User: Which surface does this antibody Fv cover on its target, a T9SS type A sorting domain-containing protein from Zobellia galactanivorans?

Target sequence: MEAHPILGRDIYPNPVLDGILYLEGIDADTKNISIYSMMGYRVKSWVPDTSTKTPSIDLGQLDTGTYIMVIESNKRKIIKMIYKV

Starting heavy-chain and light-chain sequences: VH: EVQLEQSGAELMKPGASVKISCKATGYSITSYIMEWIKQRPGHSLEWIGEIITGNGKTYYNEKVKGKVTFTADASSNTAYMQLSSLTSEDSAVYYCARNNDGILYWGQGTTLTVSS VL: DIELTQSPATLSVTPGDSVSLSCRASQSIFILLHWYQQKSHESPRLLIKYADILESGIPSRFSGSGSGTDFTLSINSVETEDFGVYFCQQTKKRPYTFGGGTKLDIK

The predicted pose of the binder on its target:
């Protein structure tokens, strides 16, 4: 079963409990994903593999806290809060 | 489609306890935080607290500490809020809300009336 | 706690008018400010997230602006379906707090 058509633009799990965050339904033309701390530091930046249906990223090395993820494509910029436990 | 369906209205006497349920469909509650919010008539929205349903950890607004308990049951995909030692100040509409990336998606609300 | 002060408390307008609603935070919340609409006997509905991002399915006559402490929700050419109460909410710091609301009434 496709696991959540409405959730196809969702990140999960949020909070990230075991370090792995899944990125369902991101735009195929996504150029970059960055994660910023609440202090404004960029703590991670990468280009996702958009050939997969649900790309993932290991955030296990990030400290517990709240972060802002910015997903950039040719068309738009998407902002999501991430809670890391 | 994501939906949060809350249990029905409750009429309670002072001193009683009540448990309000919030059943999720369209997603697993263990993937996100569940928030609880109170709205008294004529008042704004008041954050009661939250449960991280994936590990069971809770955070309560200090104003309600000792009055409120959050639980969740992953097998039924349902979150619960229990209110104890009810007073007339507990009369309100109570909402559960899924916190997805800092954004709330709300249940329909449960009206609690506490009267002698 | 971070206080959110909304003004005005009530706006009375005729359909077709354009309006701006204010939300001010007691300390900087960066862009972590969201706008909800609540109609009588309904749950709040998300309109604008992260100060200025329109939620999917919300009419483009709604827009948001601001950062830091001063935020604005604008409605260009109000329609009858827009009457209700508008709340801002901050998610910078627990406890998450809501503004007192602005009621949009028909004149």

Reply: It covers several strands and neighbouring loops. The heavy chain lies over target Asp10, Ile11, Asn14, Pro15 and Tyr83, and the light chain over a hydrophobic patch around target Met38, Ile68 and Ile79. Both reach target Lys80 and Met81. Numbering runs sequentially along each chain, without an antibody scheme. All structures and effects here come from comparing computed models, with nothing measured.

User: Light-chain Thr91 in CDR-L3 rests against target Met81. Would you label Thr91 to Ile a gain, a loss or neutral for binding?

Reply: A predicted gain, and this mutant becomes the parent sequence. Isoleucine still meets target Met81, and a fully nonpolar side chain probably suits that methionine better than one bearing a hydroxyl. Elsewhere, heavy-chain Asp101 gains contact with target Ile11 and a hydrogen bond to target Asn14. Heavy-chain Asn100 loses its hydrogen bond to target Asp10, and packing lapses between heavy-chain Tyr32 and target Asn14, and between light-chain Tyr50 and target Lys80.

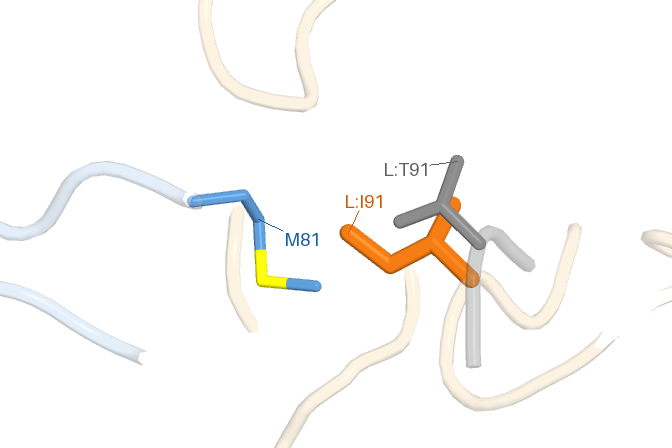
Light-chain Thr91 to Ile, with the old side chain in gray, the new one in orange and target Met81 in blue. Only one of the repeated predictions is pictured each time, with dashes for its possible hydrogen bonds; the description keeps to bonds found in a majority of the models.

User: Next door, light-chain Lys92 lies against target Met38. How does Lys92 to Leu affect recognition of the target?

Reply: Recognition is predicted to suffer, so lysine stays. Leucine also touches target Met38, and the contacts do not explain the decline.

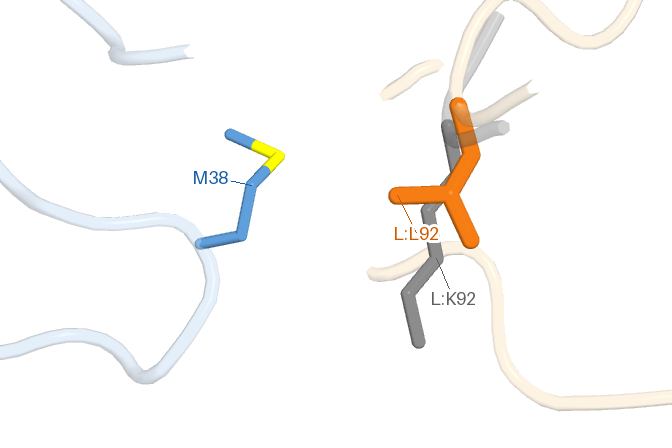
Light-chain Lys92 to Leu beside target Met38.

User: Heavy-chain Asn55 in CDR-H2 just grazes target Leu17 and Val85. Pick the word for binding with Asn55 to Met: stronger or weaker?

Reply: Neither; it is modelled as about equal, and the parent sequence keeps asparagine. Methionine does settle against both target residues, but the added contact may only offset the cost of ordering a flexible side chain.

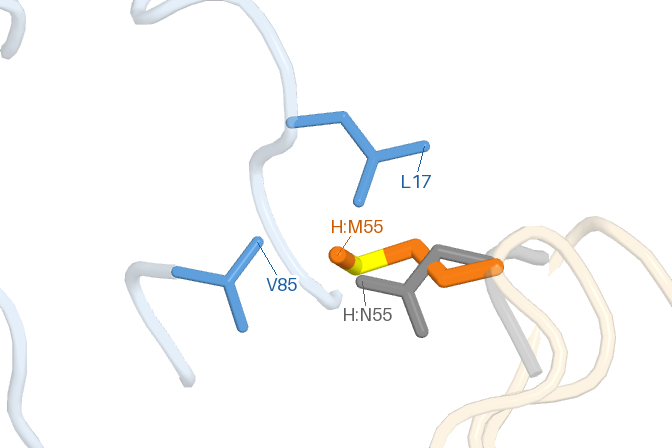
Heavy-chain Asn55 to Met with target Leu17 and Val85.

User: In the same loop, heavy-chain Ile52 sits on target Pro15. Is Ile52 to Tyr an upgrade over the parent sequence?

Reply: Yes, it is a predicted upgrade, and it is carried forward. Tyrosine keeps the contact with target Pro15 and also reaches target Val85, although light-chain Lys92 eases away from target Met38. Aromatic rings often pair well with proline, and spanning two nonpolar residues probably accounts for the benefit.

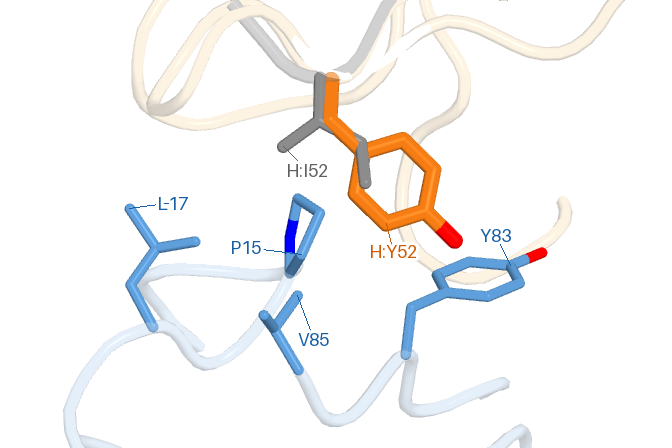
Heavy-chain Ile52 to Tyr among target Pro15, Leu17, Tyr83 and Val85.

User: Light-chain Leu32 in CDR-L1 nestles among target Met38, Ile68 and Met81. If we swap in Leu32 to Arg, does the binder hold on any differently?

Reply: Yes, it is predicted to lose much of its hold, so leucine remains. The mutant cannot be placed reliably on the target. A likely reason is that arginine brings a charge into a hydrophobic cluster that offers little to replace the water around it.

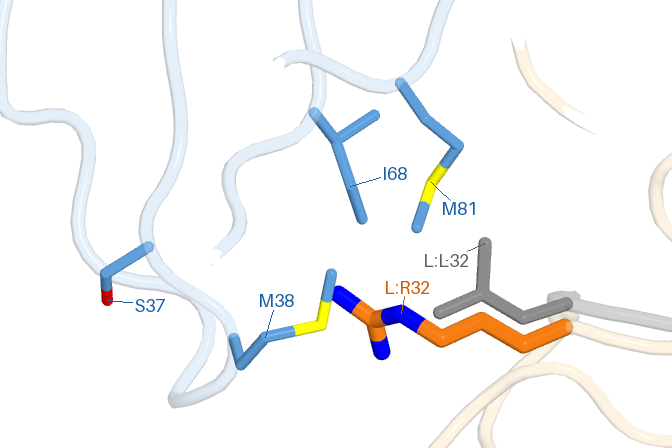
Light-chain Leu32 to Arg, overlaid on the parent's pose, with target Ser37, Met38, Ile68 and Met81.

User: Heavy-chain Gly54 in CDR-H2 only brushes target Leu17. Is binding lost, preserved or gained with Gly54 to Asp?

Reply: Predicted binding declines sharply, and glycine is kept. The binder adopts a different pose, in which aspartate finds no consistent partner. The loop may need glycine's backbone freedom, or it may tolerate a charge poorly so near target Leu17.

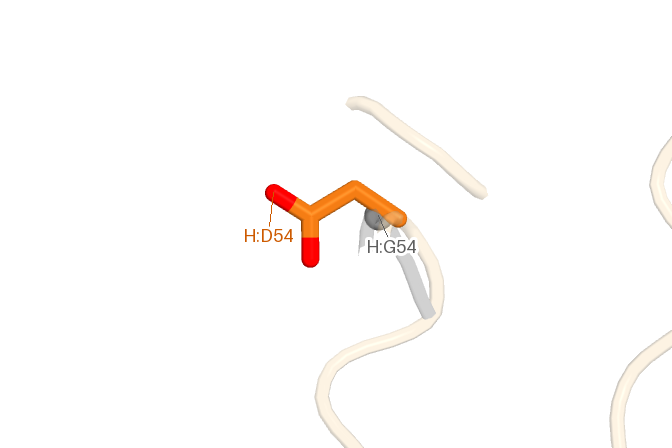
Heavy-chain Gly54 to Asp, with the parent binder overlaid on the new pose.

User: In CDR-H3, heavy-chain Asn99 lies against target Tyr83 and hydrogen-bonds to it. Heavy-chain Asp101 touches target Ile11 and Lys80, forms a salt bridge with that lysine, hydrogen-bonds to target Asn14 and pairs backbones with target Met81, while sitting near the like charge of target Asp10. Are Asn99 to Val and Asp101 to Leu together a gain, a loss or neutral?

Reply: A large predicted loss, so neither is adopted. No dependable arrangement of the complex emerges. Removing the salt bridge and side-chain hydrogen bonds probably outweighs any relief from charge repulsion, but this mutant cannot divide the blame between the substitutions.

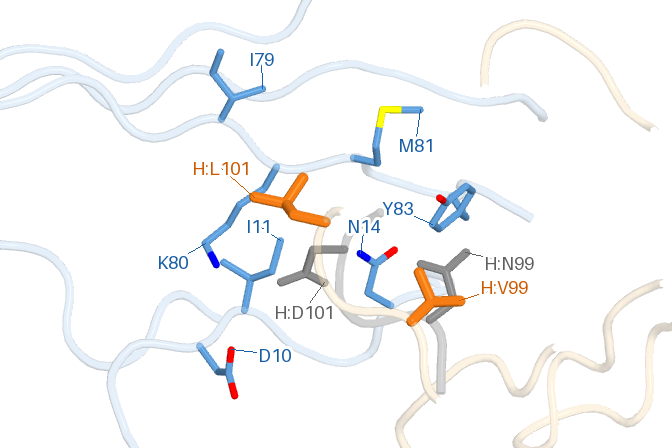
Heavy-chain Asn99 to Val and Asp101 to Leu, overlaid on the parent's pose, with target Asp10, Ile11, Asn14, Lys80, Met81 and Tyr83.

User: Could you help me understand what heavy-chain Asn99 to Ile alone, at that contact with target Tyr83, does to recognition?

Reply: Modelled recognition suffers badly, and the parent sequence stands. The binder's placement is again uncertain. Isoleucine's side chain cannot hydrogen-bond to the tyrosine, and its branched shape may also fit poorly.

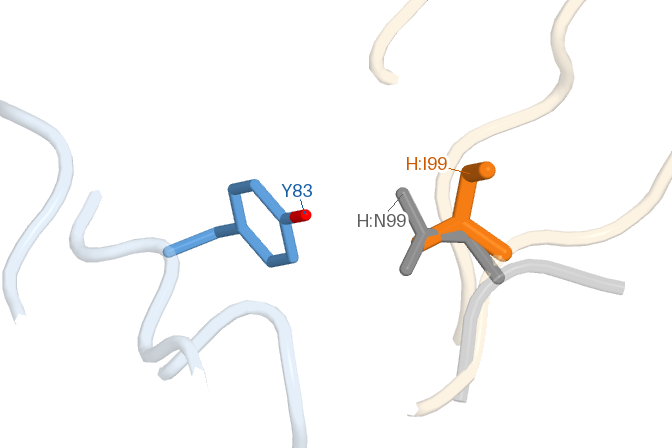
Heavy-chain Asn99 to Ile beside target Tyr83.

User: And with heavy-chain Asn99 to Arg, facing the same target tyrosine, is binding stronger or weaker?

Reply: Far weaker in the prediction, so asparagine stays. There is no trustworthy pose from which to read contacts. Arginine can donate hydrogen bonds but is long and charged, so taken with the nonpolar replacements, it suggests that this position needs both compact size and polarity.

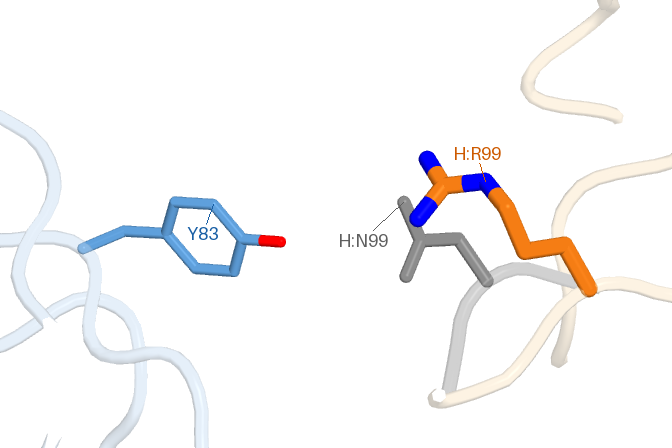
Heavy-chain Asn99 to Arg beside target Tyr83.

User: Light-chain Tyr50 in CDR-L2 leans on target Ile79 and Met81, and light-chain Leu32 on target Met38, Ile68 and Met81. Is Leu32 to Arg combined with Tyr50 to Phe an upgrade over the parent sequence?

Reply: No, it is a steep predicted downgrade, and both are dropped. The model gives no convincing placement. The arginine is very damaging alone and could explain this, so the effect of removing the tyrosine hydroxyl remains unknown.

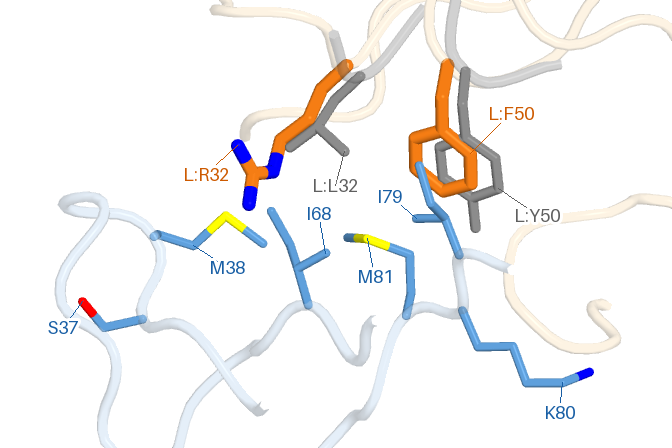
Light-chain Leu32 to Arg and Tyr50 to Phe, overlaid on the parent's pose, with target Met38, Ile68, Ile79, Lys80 and Met81.

User: Heavy-chain Gly102 in CDR-H3 makes glancing contact with target Met81 and Tyr83. Does Gly102 to Met change the binder's hold?

Reply: Yes, its computed hold is much poorer, and glycine is retained. The binder shifts, leaving the new methionine without a lasting contact. Heavy-chain Ile33, Tyr52 and Asn99 lose their packing against target Pro15, Val85 and Tyr83 respectively, while light-chain Phe30 meets target Gly40. There is probably no room for a large side chain here.

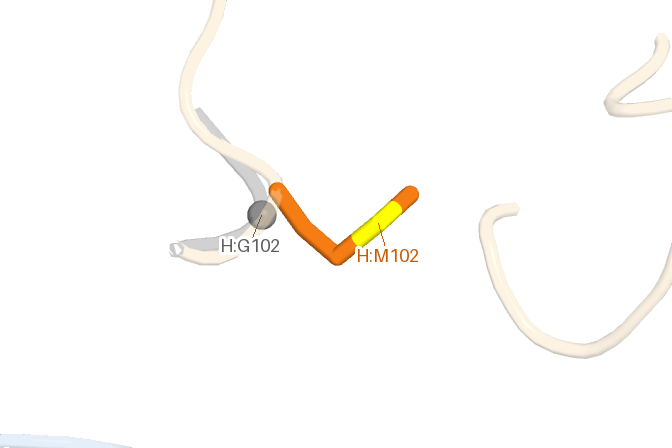
Heavy-chain Gly102 to Met, with the parent binder overlaid on the new pose.

User: Heavy-chain Ile33 in CDR-H1 touches both target Pro15 and Tyr83. Is binding lost, preserved or gained with Ile33 to Val?

Reply: Binding is expected to fall greatly, so isoleucine stays. The mutant has no well-defined position on the target. Valine is only one carbon smaller, which suggests that bridging these two target rings takes a precise fit.

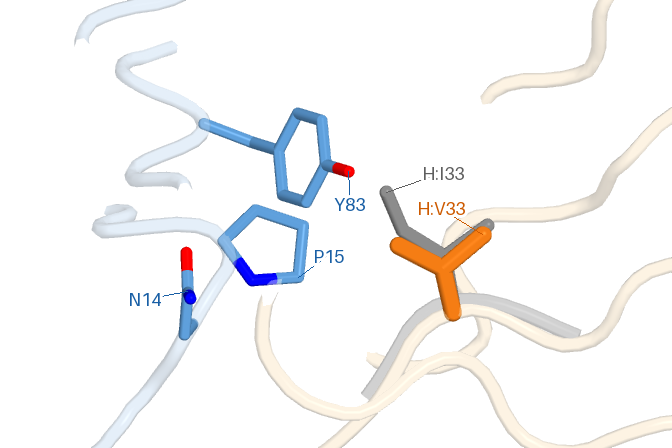
Heavy-chain Ile33 to Val, overlaid on the parent's pose, with target Asn14, Pro15 and Tyr83.

User: Heavy-chain Tyr105 in CDR-H3 has no consistent target contact, and light-chain Ile31 in CDR-L1 skims target Ile79. How would you label heavy-chain Tyr105 to Phe plus light-chain Ile31 to Leu: gain, loss or neutral?

Reply: A computed gain, and both enter the parent sequence. Neither new side chain engages the target steadily. Compared with the previous parent, heavy-chain Tyr32 gains a hydrogen bond to the backbone of target Ile11 and packing against target Tyr12 and Asn14. Heavy-chain Asp101 loses its hydrogen bond to target Asn14, and light-chain Phe30 leaves target Ile68. The benefit may come indirectly from the loops resettling, and neither substitution can be credited alone.

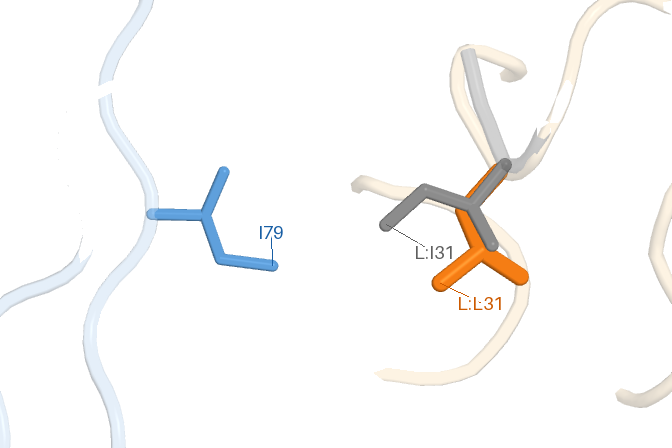
Light-chain Ile31 to Leu near target Ile79.

User: Heavy-chain Ile33 still bridges target Pro15 and Tyr83, while light-chain Lys92 now scarcely reaches target Met38. What happens to recognition with Ile33 to Met and Lys92 to Thr?

Reply: It suffers severely in the model, and neither is kept. The new methionine has no stable contact, and threonine only grazes target Met38. The pose moves: heavy-chain Ser31 loses its backbone bond to target Asn14, and heavy-chain Tyr32 its contacts with target Ile11 and Tyr12. Light-chain Phe30 now meets target Tyr36 and Gly40, and light-chain Asp52 forms a salt bridge with target Lys77. A strict shape requirement at heavy-chain position 33 would fit both this and the valine result, though the threonine may contribute.

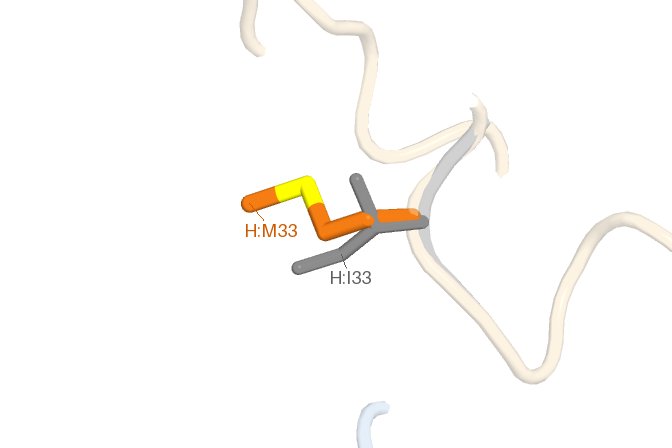
Heavy-chain Ile33 to Met, with the parent binder overlaid on the new pose.

User: Heavy-chain Ser31 in CDR-H1 shares a backbone-to-backbone hydrogen bond with target Asn14. Does Ser31 to Leu make binding stronger or weaker?

Reply: Stronger, by prediction, and the substitution is kept. The backbone bond survives, and leucine adds packing against target Tyr12. The gain probably comes from covering aromatic surface that serine is too small to reach.

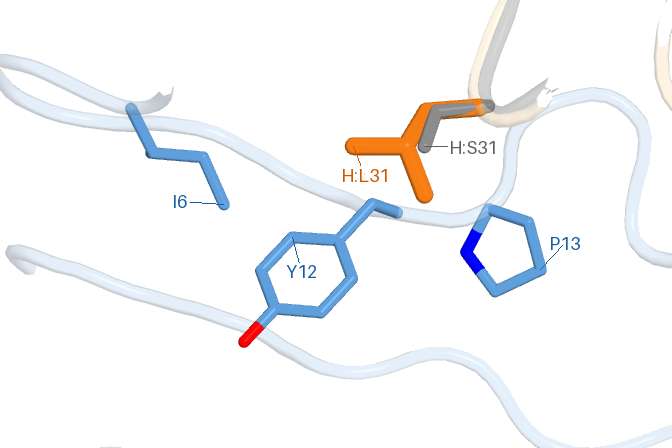
Heavy-chain Ser31 to Leu with target Ile6, Tyr12 and Pro13.

User: Which design comes out best overall?

Reply: The one combining heavy-chain Ser31 to Leu, Ile52 to Tyr and Tyr105 to Phe with light-chain Ile31 to Leu and Thr91 to Ile. Its predicted binding is far better than the starting design's, and its interface is modelled with confidence.

Final sequences: VH: EVQLEQSGAELMKPGASVKISCKATGYSITLYIMEWIKQRPGHSLEWIGEIYTGNGKTYYNEKVKGKVTFTADASSNTAYMQLSSLTSEDSAVYYCARNNDGILFWGQGTTLTVSS VL: DIELTQSPATLSVTPGDSVSLSCRASQSIFLLLHWYQQKSHESPRLLIKYADILESGIPSRFSGSGSGTDFTLSINSVETEDFGVYFCQQIKKRPYTFGGGTKLDIK

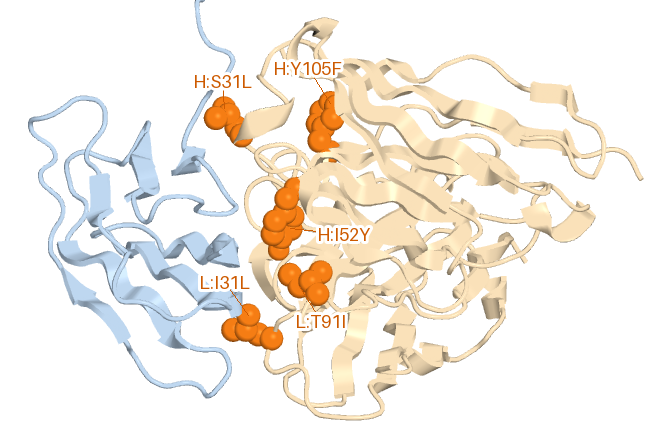
The whole final complex, with the target in pale blue, the binder in pale orange and the side chains that differ from the start as orange spheres.

User: What does this target want from a binder?

Reply: The predictions favor nonpolar cover for target Met38, Ile68, Ile79 and Met81, supplied chiefly by light-chain Leu32, Tyr50, Ile53 and Ile91. On the heavy chain, they favor Leu31 against target Tyr12, the ring of Tyr52 over target Pro15 and Val85, and the particular shape of Ile33 between target Pro15 and Tyr83.

The favored polar anchors are heavy-chain Asn99 at target Tyr83, heavy-chain Asp101 at target Lys80, and hydrogen bonds to the backbone of target Ile11, Asn14 and Met81.

The models argue against arginine at light-chain position 32, leucine at light-chain position 92, and the tested replacements of heavy-chain Ile33, Gly54, Asn99 and Gly102. Extra hydrophobic contact does not always help, and it tends to fare best where it leaves the pose and the main polar anchors in place.